# Substitutions at a nanobody's interface with a Bro-N domain-containing protein

The target was a Bro-N domain-containing protein.

Target sequence: MEGQITKAFESTSIRTAWNEEEEEWYFSVVDVVGVLTESIDYQTARNYWKVLKARLKSEGFEPVTNCNQLKMKSADGKMRLTDVANTEQLLRIIQSVPSKKAEPFKMWLAQVGRERIENIAGNQKETSEKN

Starting nanobody, numbered sequentially along the chain: QVQLVESGGGVVQPGRSLRLSCAASGFTLGDYSMGWYRQAPGKQRELVASIDRFVDFTNYADSVKGRFTISRDNSKNTMYLQMNSLKPEDTAVYYCATGRLTRRGGPDYWGQGTQVTVSS

Here is the predicted structure of the unmutated complex.
Amino acid sequence: MEGQITKAFESTSIRTAWNEEEEEWYFSVVDVVGVLTESIDYQTARNYWKVLKARLKSEGFEPVTNCNQLKMKSADGKMRLTDVANTEQLLRIIQSVPSKKAEPFKMWLAQVGRERIENIAGNQKETSEKN
Amino acid sequence: QVQLVESGGGVVQPGRSLRLSCAASGFTLGDYSMGWYRQAPGKQRELVASIDRFVDFTNYADSVKGRFTISRDNSKNTMYLQMNSLKPEDTAVYYCATGRLTRRGGPDYWGQGTQVTVSS
Repeated sequence: MEGQITKAFESTSIRTAWNEEEEEWYFSVVDVVGVLTESIDYQTARNYWKVLKARLKSEGFEPVTNCNQLKMKSADGKMRLTDVANTEQLLRIIQSVPSKKAEPFKMWLAQVGRERIENIAGNQKETSEKN
Repeated sequence: QVQLVESGGGVVQPGRSLRLSCAASGFTLGDYSMGWYRQAPGKQRELVASIDRFVDFTNYADSVKGRFTISRDNSKNTMYLQMNSLKPEDTAVYYCATGRLTRRGGPDYWGQGTQVTVSS
């Protein structure tokens, strides 16, 4: 219904949206940090991001002051405003998350960035995972 | 074989305290993200508190923050939930849980639950 698509990293879904004007993928920041921290559930991942975001803002970390927000479907089916970030912003945020999964995730992120046009459907949008 | 066993539930008056224990076997508790969940009659199961594996981060539901404390003792392979200033609204079955997070979502393994009842 929305232009939201999920993409899989190691069997975990990450919500994404294509920005036509910038020709870039935007990713749910909560989903990314939840994967990197191996959060036990979505609420834990949201709270982790809330704390991390506040710390990064206090340090003047520019990517978090410029995060876009999109309404995205949450696990309970409700649409909620969600911080989203492009590839560049994510790479800068990932530097602040101490996780063994950072390098495999960066490789995955580079691969997803090459899947631009073929994964976008207009009014017949497809919400499918890409390998 | 992964197994989680909760204990420490009971019936208490409002304002009192309880300490729940979750004994883990078949895995090292400190190697996984762990959490406490609760389910009141007719309600959906909800997260109460969690400890993340990779980042030393503890999380609490707003309704219990400042009253409940999650902790673990790796030498006993046991997780705890210290519940202070209990309210009737805290009445529920409490579950401990863990997950192997190669996929996004909730916990993979659950205990049997322990009943906590707060009433006068």

All structures and binding outcomes described here were computed, and none was measured.

## CDR1, CDR2 and the target loop around Glu38

The first variant carried F54A in CDR2, where the phenylalanine had rested against target Glu38 and Lys100. By the model's reckoning, it was a stronger binder than the starting design, and it became the reference. Ala54 lay against target Thr37 and Glu38 and made a main-chain hydrogen bond with Thr37. Removing the ring probably let the binder's backbone come closer.

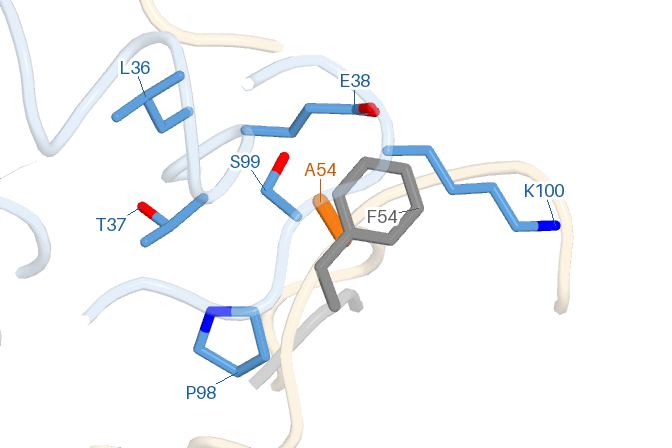
F54A beside target Thr37, Glu38 and Lys100, with the old side chain gray, the new one orange and target residues blue. The close-ups each come from a single predicted structure, whose polar contacts are dashed; the discussion ignores those that don't recur across predictions.

The next variant combined S33M in CDR1 with R53E and V55H in CDR2. Ser33 had hydrogen-bonded to the backbone of target Glu38, Arg53 had formed a salt bridge with that glutamate, and Val55 had nestled against target Thr37, Tyr48 and Pro98. With these substitutions, the binder likely ranked far below the reference. No reliable complex emerged. Reversing a charge beside a glutamate could have caused repulsion, though this could not be separated from the other changes.

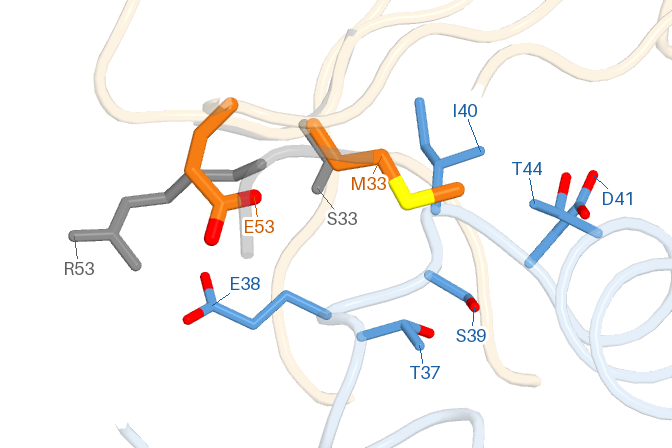
S33M and R53E laid onto the earlier pose, near target Glu38, Ser39 and Ile40.

S33L and V55F again replaced the serine bonded to target Glu38 and the valine beside target Tyr48, this time with larger hydrophobic residues. Given this pair, the model expected greatly diminished binding. It could not place the nanobody with any certainty, even with Arg53 intact, so one or both sites may have lacked room for extra bulk.

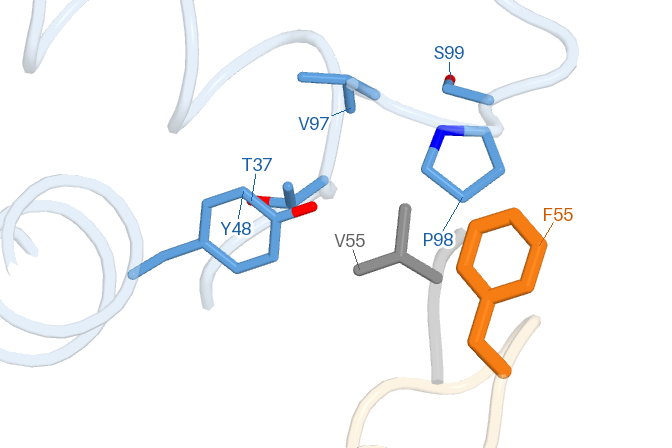
V55F superimposed on the earlier pose, with target Thr37, Tyr48 and Pro98.

## Contacts with target Ile40 and the Thr44 helix

D52Y and N59R in CDR2 came with P107I in CDR3. Asp52 had only grazed target residues 37 to 40, Thr44 and Tyr48. Asn59 had touched target Thr44 and hydrogen-bonded to target Asn47, while Pro107 had leaned on target Ile40. The computed result was much weaker binding. Without a dependable bound structure the cause stayed open, although tyrosine and arginine might both have crowded the helix.

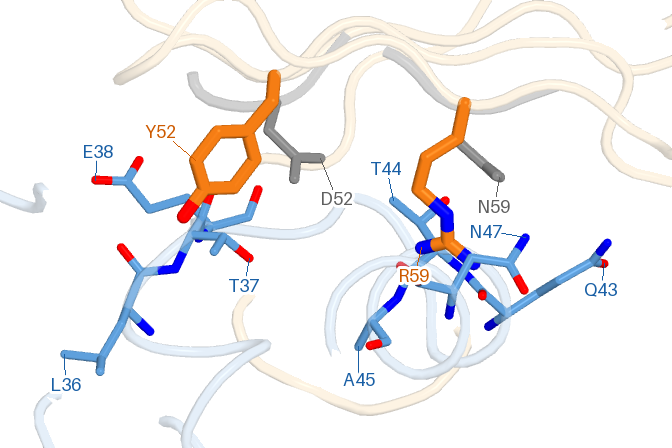
D52Y and N59R laid onto the earlier pose, near target Thr37, Thr44 and Asn47.

S33A and D52L removed the hydroxyl bonded to target Glu38 and the carboxylate lying loosely between the target's loop and helix. Judged against the reference, the pair conferred improved predicted binding, and both were carried forward. Ala33 now touched target Ile40, Leu52 met target Ser39 and Thr44, and binder Phe57 also reached Thr44. Burying an unpaired charge is costly, so a similarly sized nonpolar residue plausibly suited position 52, though neither substitution was tested alone.

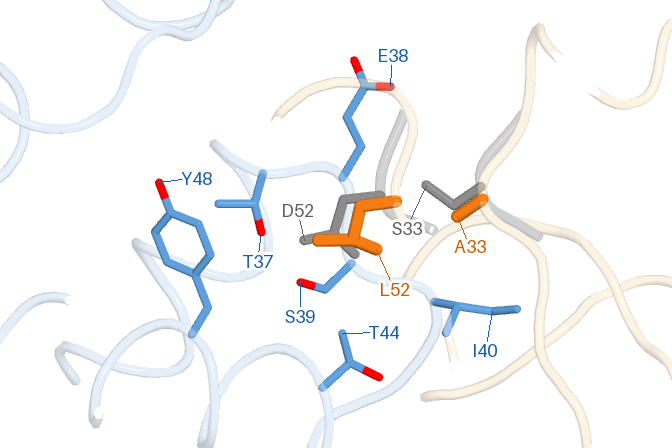
D52L and S33A with target Ser39, Ile40 and Thr44.

On this new reference came S50F, L52H and P107M. Ser50 in CDR2 had hydrogen-bonded to target Thr44, Leu52 had contacted target Ser39 and Thr44, and Pro107 had met target Ile40. The prediction suggested that these changes rendered the binder far less potent. It yielded no convincing arrangement of the two proteins. Phenylalanine cannot supply the serine's side-chain hydrogen bond, and two new rings may have overfilled the space.

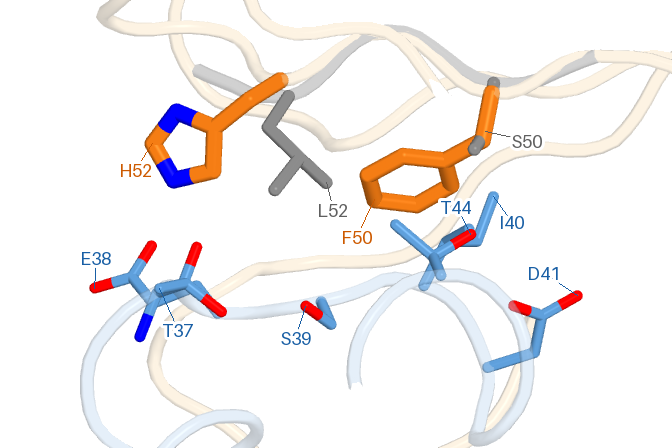
L52H and S50F overlaid on the earlier pose, beside target Ser39, Asp41 and Thr44.

L52F, V55G and F57L all fell within CDR2. Leu52 had lain against target Ser39 and Thr44, Val55 against target Thr37, Tyr48 and Pro98, and Phe57 along the target helix at Thr44, Asn47, Tyr48 and Val51. By the model's reckoning, this was a much weaker binder than the reference. Its placement was uncertain, but enlarging one side chain while shrinking two presumably spoiled the fit of this hydrophobic surface.

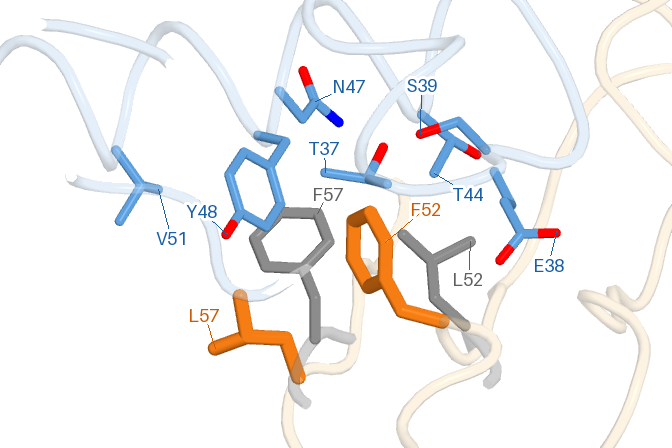
L52F and F57L with target Ser39, Thr44, Asn47, Tyr48 and Val51.

F57M and G105L changed that same helix-facing phenylalanine and a CDR3 glycine that had just brushed target Asp41 and Tyr42. With both, the binder was predicted to rank far below the reference. No trustworthy contacts could be read. A flexible methionine may have been a poor stand-in for a flat ring, or CDR3 may have needed glycine's backbone freedom.

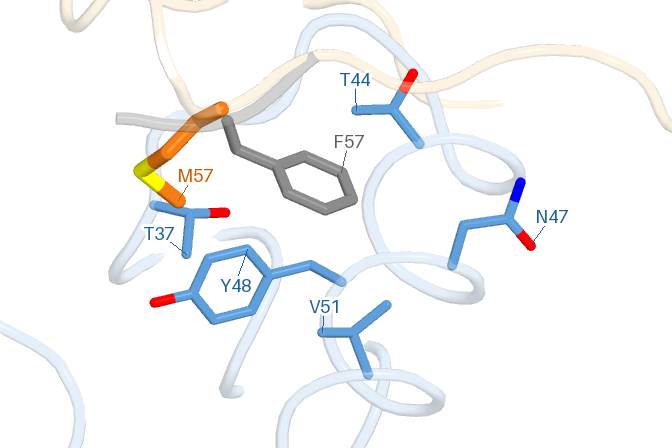
F57M laid onto the earlier pose, along target Thr44, Asn47, Tyr48 and Val51.

## CDR3, CDR1 and the surface around target Tyr42

L101F, R103N and G106E were all in CDR3. In the reference, Leu101 had touched target Asp41 and Tyr42 and shared a main-chain hydrogen bond with target Ser39. Arg103 had scarcely reached target Ser13, and Gly106 had skimmed target Ile40. Given these substitutions, the model expected improved binding, and the variant became the reference.

Phe101 kept the Ser39 bond, added a backbone hydrogen bond to target Thr12, and settled among target Thr12, Asp31, Gly34, Val35, Ser39, Asp41, Tyr42 and Ala45. Binder Gly105 gained a main-chain hydrogen bond with target Tyr42, while binder Asn59 lost touch with target Thr44. Asn103 and Glu106 stayed peripheral. A broad ring filling the space between the target's helices was the likeliest explanation, although no variant isolated it.

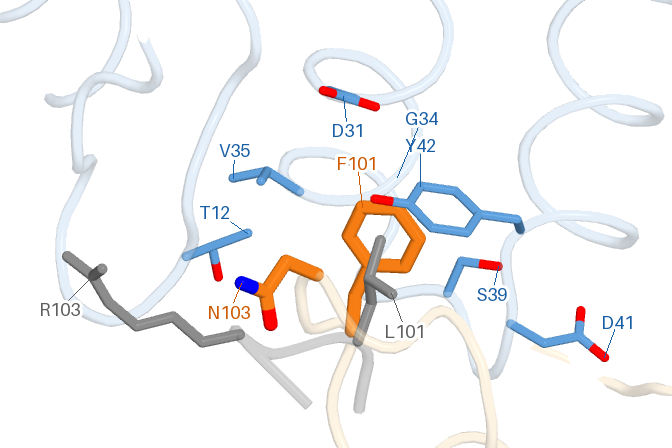
L101F and R103N with target Thr12, Asp31, Gly34, Val35 and Tyr42.

P107F alone replaced the proline resting on target Ile40. Computed binding was far weaker. Phe107 found no stable partner, binder Phe101 lost target Ala45, and binder Gly105 lost its bond to target Tyr42. These wider losses suggested that proline's constrained backbone had helped hold CDR3 in shape.

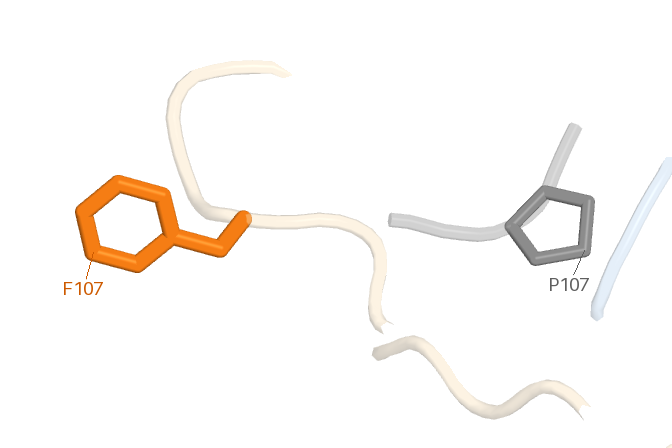
P107F, with the old binder laid onto the new pose and no target residue near enough to draw.

A33S, N103R and G105R altered the alanine on target Ile40, an asparagine with only glancing contacts to target Ser13, Tyr42 and Ala75, and the glycine bonded to Tyr42. Judged against the reference, they conferred diminished binding in the model. Ser33 regained its bond to target Glu38, and Arg103 touched target Tyr42 and formed a salt bridge with target Asp31, but also pressed against the positively charged target Arg15. Arg105 made no lasting contact, and target Thr44 traded binder Phe57 for Asn59. Repulsion and the lost main-chain bond at position 105 may have outweighed the new polar interactions.

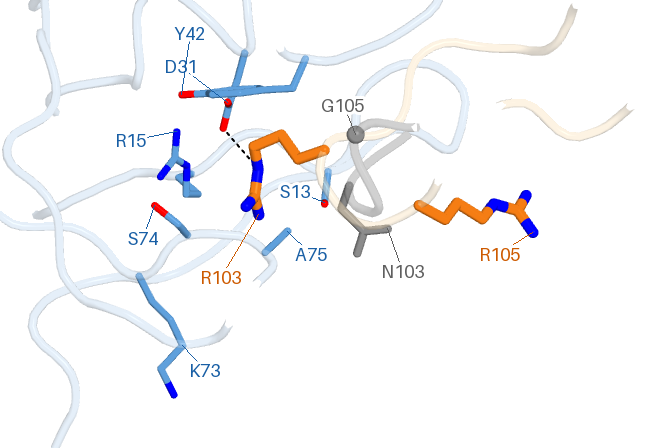
N103R and G105R with target Arg15, Asp31 and Tyr42.

A33L, G105A and P107A changed both residues lying on target Ile40, along with the glycine bonded to target Tyr42. As modelled, they rendered the binder much less potent. The complex was too uncertain to interpret, but crowding at position 33 or an altered CDR3 backbone would have fitted the earlier results.

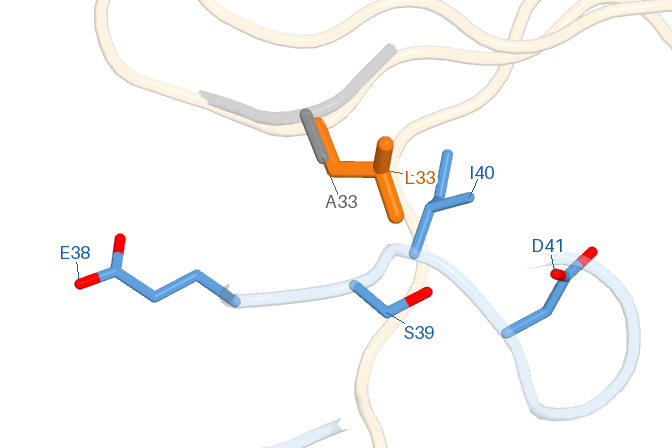
A33L superimposed on the earlier pose, beside target Glu38, Ser39, Ile40 and Asp41.

V55Y, F101P and P107S replaced the valine by target Tyr48, the ring between target Val35 and Tyr42, and the proline on target Ile40. By the model's reckoning, this variant bound far more weakly than the reference. It had no well-defined position on the target. Proline offers neither an aromatic surface nor a backbone NH, a plausible handicap at position 101, though either other substitution could have contributed.

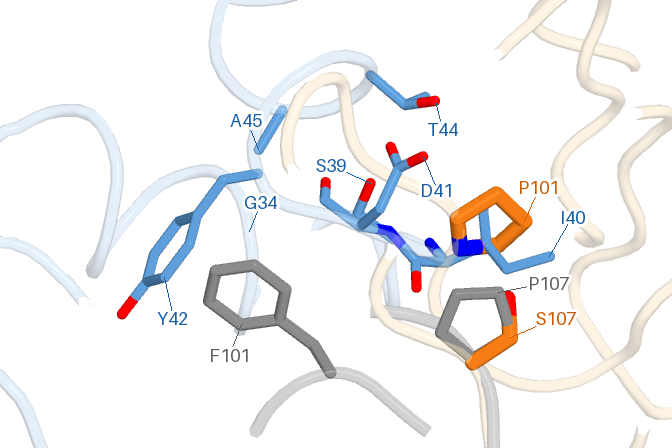
F101P and P107S laid onto the earlier pose, near target Ser39, Ile40 and Tyr42.

M34V changed a CDR1 methionine that had only marginal contact with target Ile40. With it, the binder was predicted to rank alongside the reference, and the substitution was not kept. Val34 was similarly remote. Binder Leu52 picked up target Thr37 and Tyr48, binder Arg53 made a main-chain bond with Thr37, and binder Phe57 lost target Thr44. The side chain at 34 probably contributed little directly.

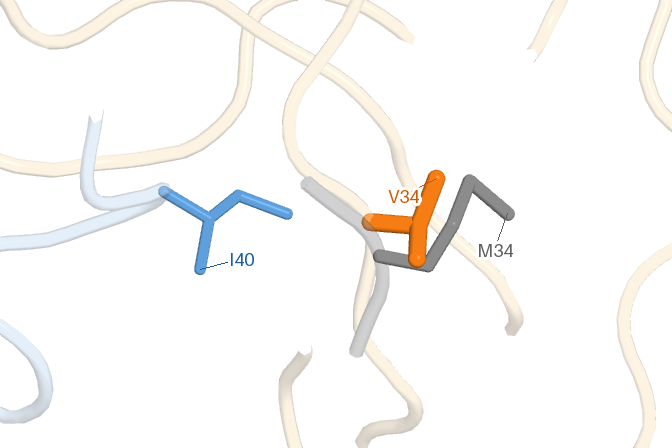
M34V near target Ile40.

A54K and F101V replaced the alanine against target Thr37 and Glu38 and the phenylalanine spanning target Thr12, Val35, Tyr42 and their neighbors. Given the two, the model expected sharply diminished binding. It produced no credible complex, but restoring bulk at 54 and removing it at 101 each ran against an earlier gain, so either might have been responsible.

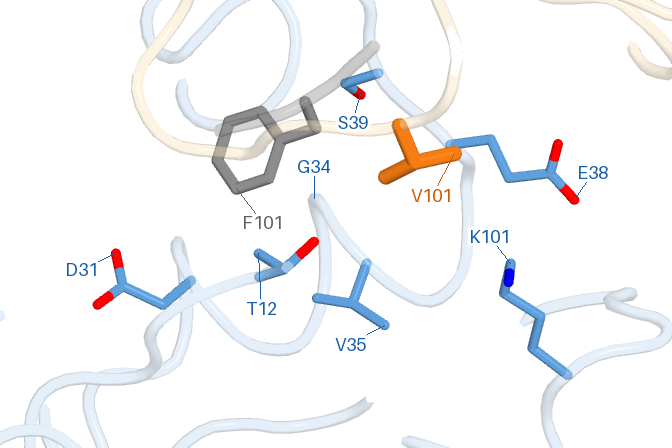
F101V with target Thr12, Asp31, Gly34, Val35 and Ser39.

## The interface as a whole

The best design carried S33A, D52L, F54A, L101F, R103N and G106E. It was predicted to bind far better than the starting nanobody, with moderate confidence in the modelled interface.

Final sequence: QVQLVESGGGVVQPGRSLRLSCAASGFTLGDYAMGWYRQAPGKQRELVASILRAVDFTNYADSVKGRFTISRDNSKNTMYLQMNSLKPEDTAVYYCATGRFTNRGEPDYWGQGTQVTVSS

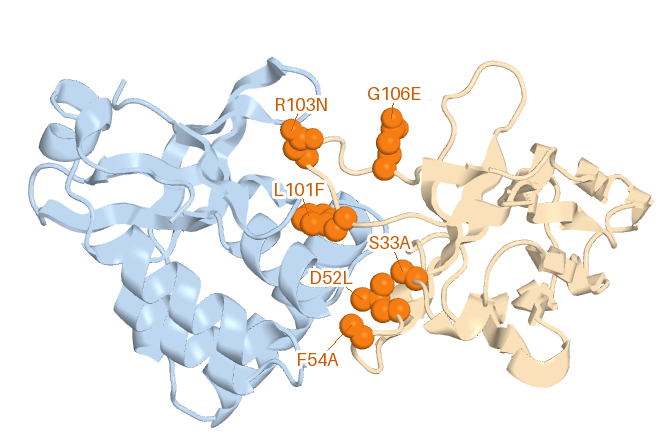
The final complex, with the target pale blue, the binder pale orange and side chains differing from the start as orange spheres.

The predictions favored mostly uncharged binder side chains fitted around the target's Glu38 to Asp41 loop and adjoining helices. In CDR3, that meant an aromatic ring at 101, glycine at 105 for the main-chain bond to target Tyr42, and proline at 107 against target Ile40. In CDR1 and CDR2, it meant small residues at 33 and 54, aliphatic ones at 52 and 55, and phenylalanine at 57. Binder Tyr37, Ser50 and Asn59 supplied hydrogen bonds to target Asp41, Thr44 and Asn47, respectively.

The predictions disfavored variants with bulk at binder position 33, rings at 50, 52 or 55, a charge reversal at 53, an arginine pressed against target Arg15, or replacements for binder Phe57, Phe101, Gly105 or Pro107. Of these preferences, only alanine over phenylalanine at 54 and proline over phenylalanine at 107 rested on single substitutions, and the others were inferred from combinations.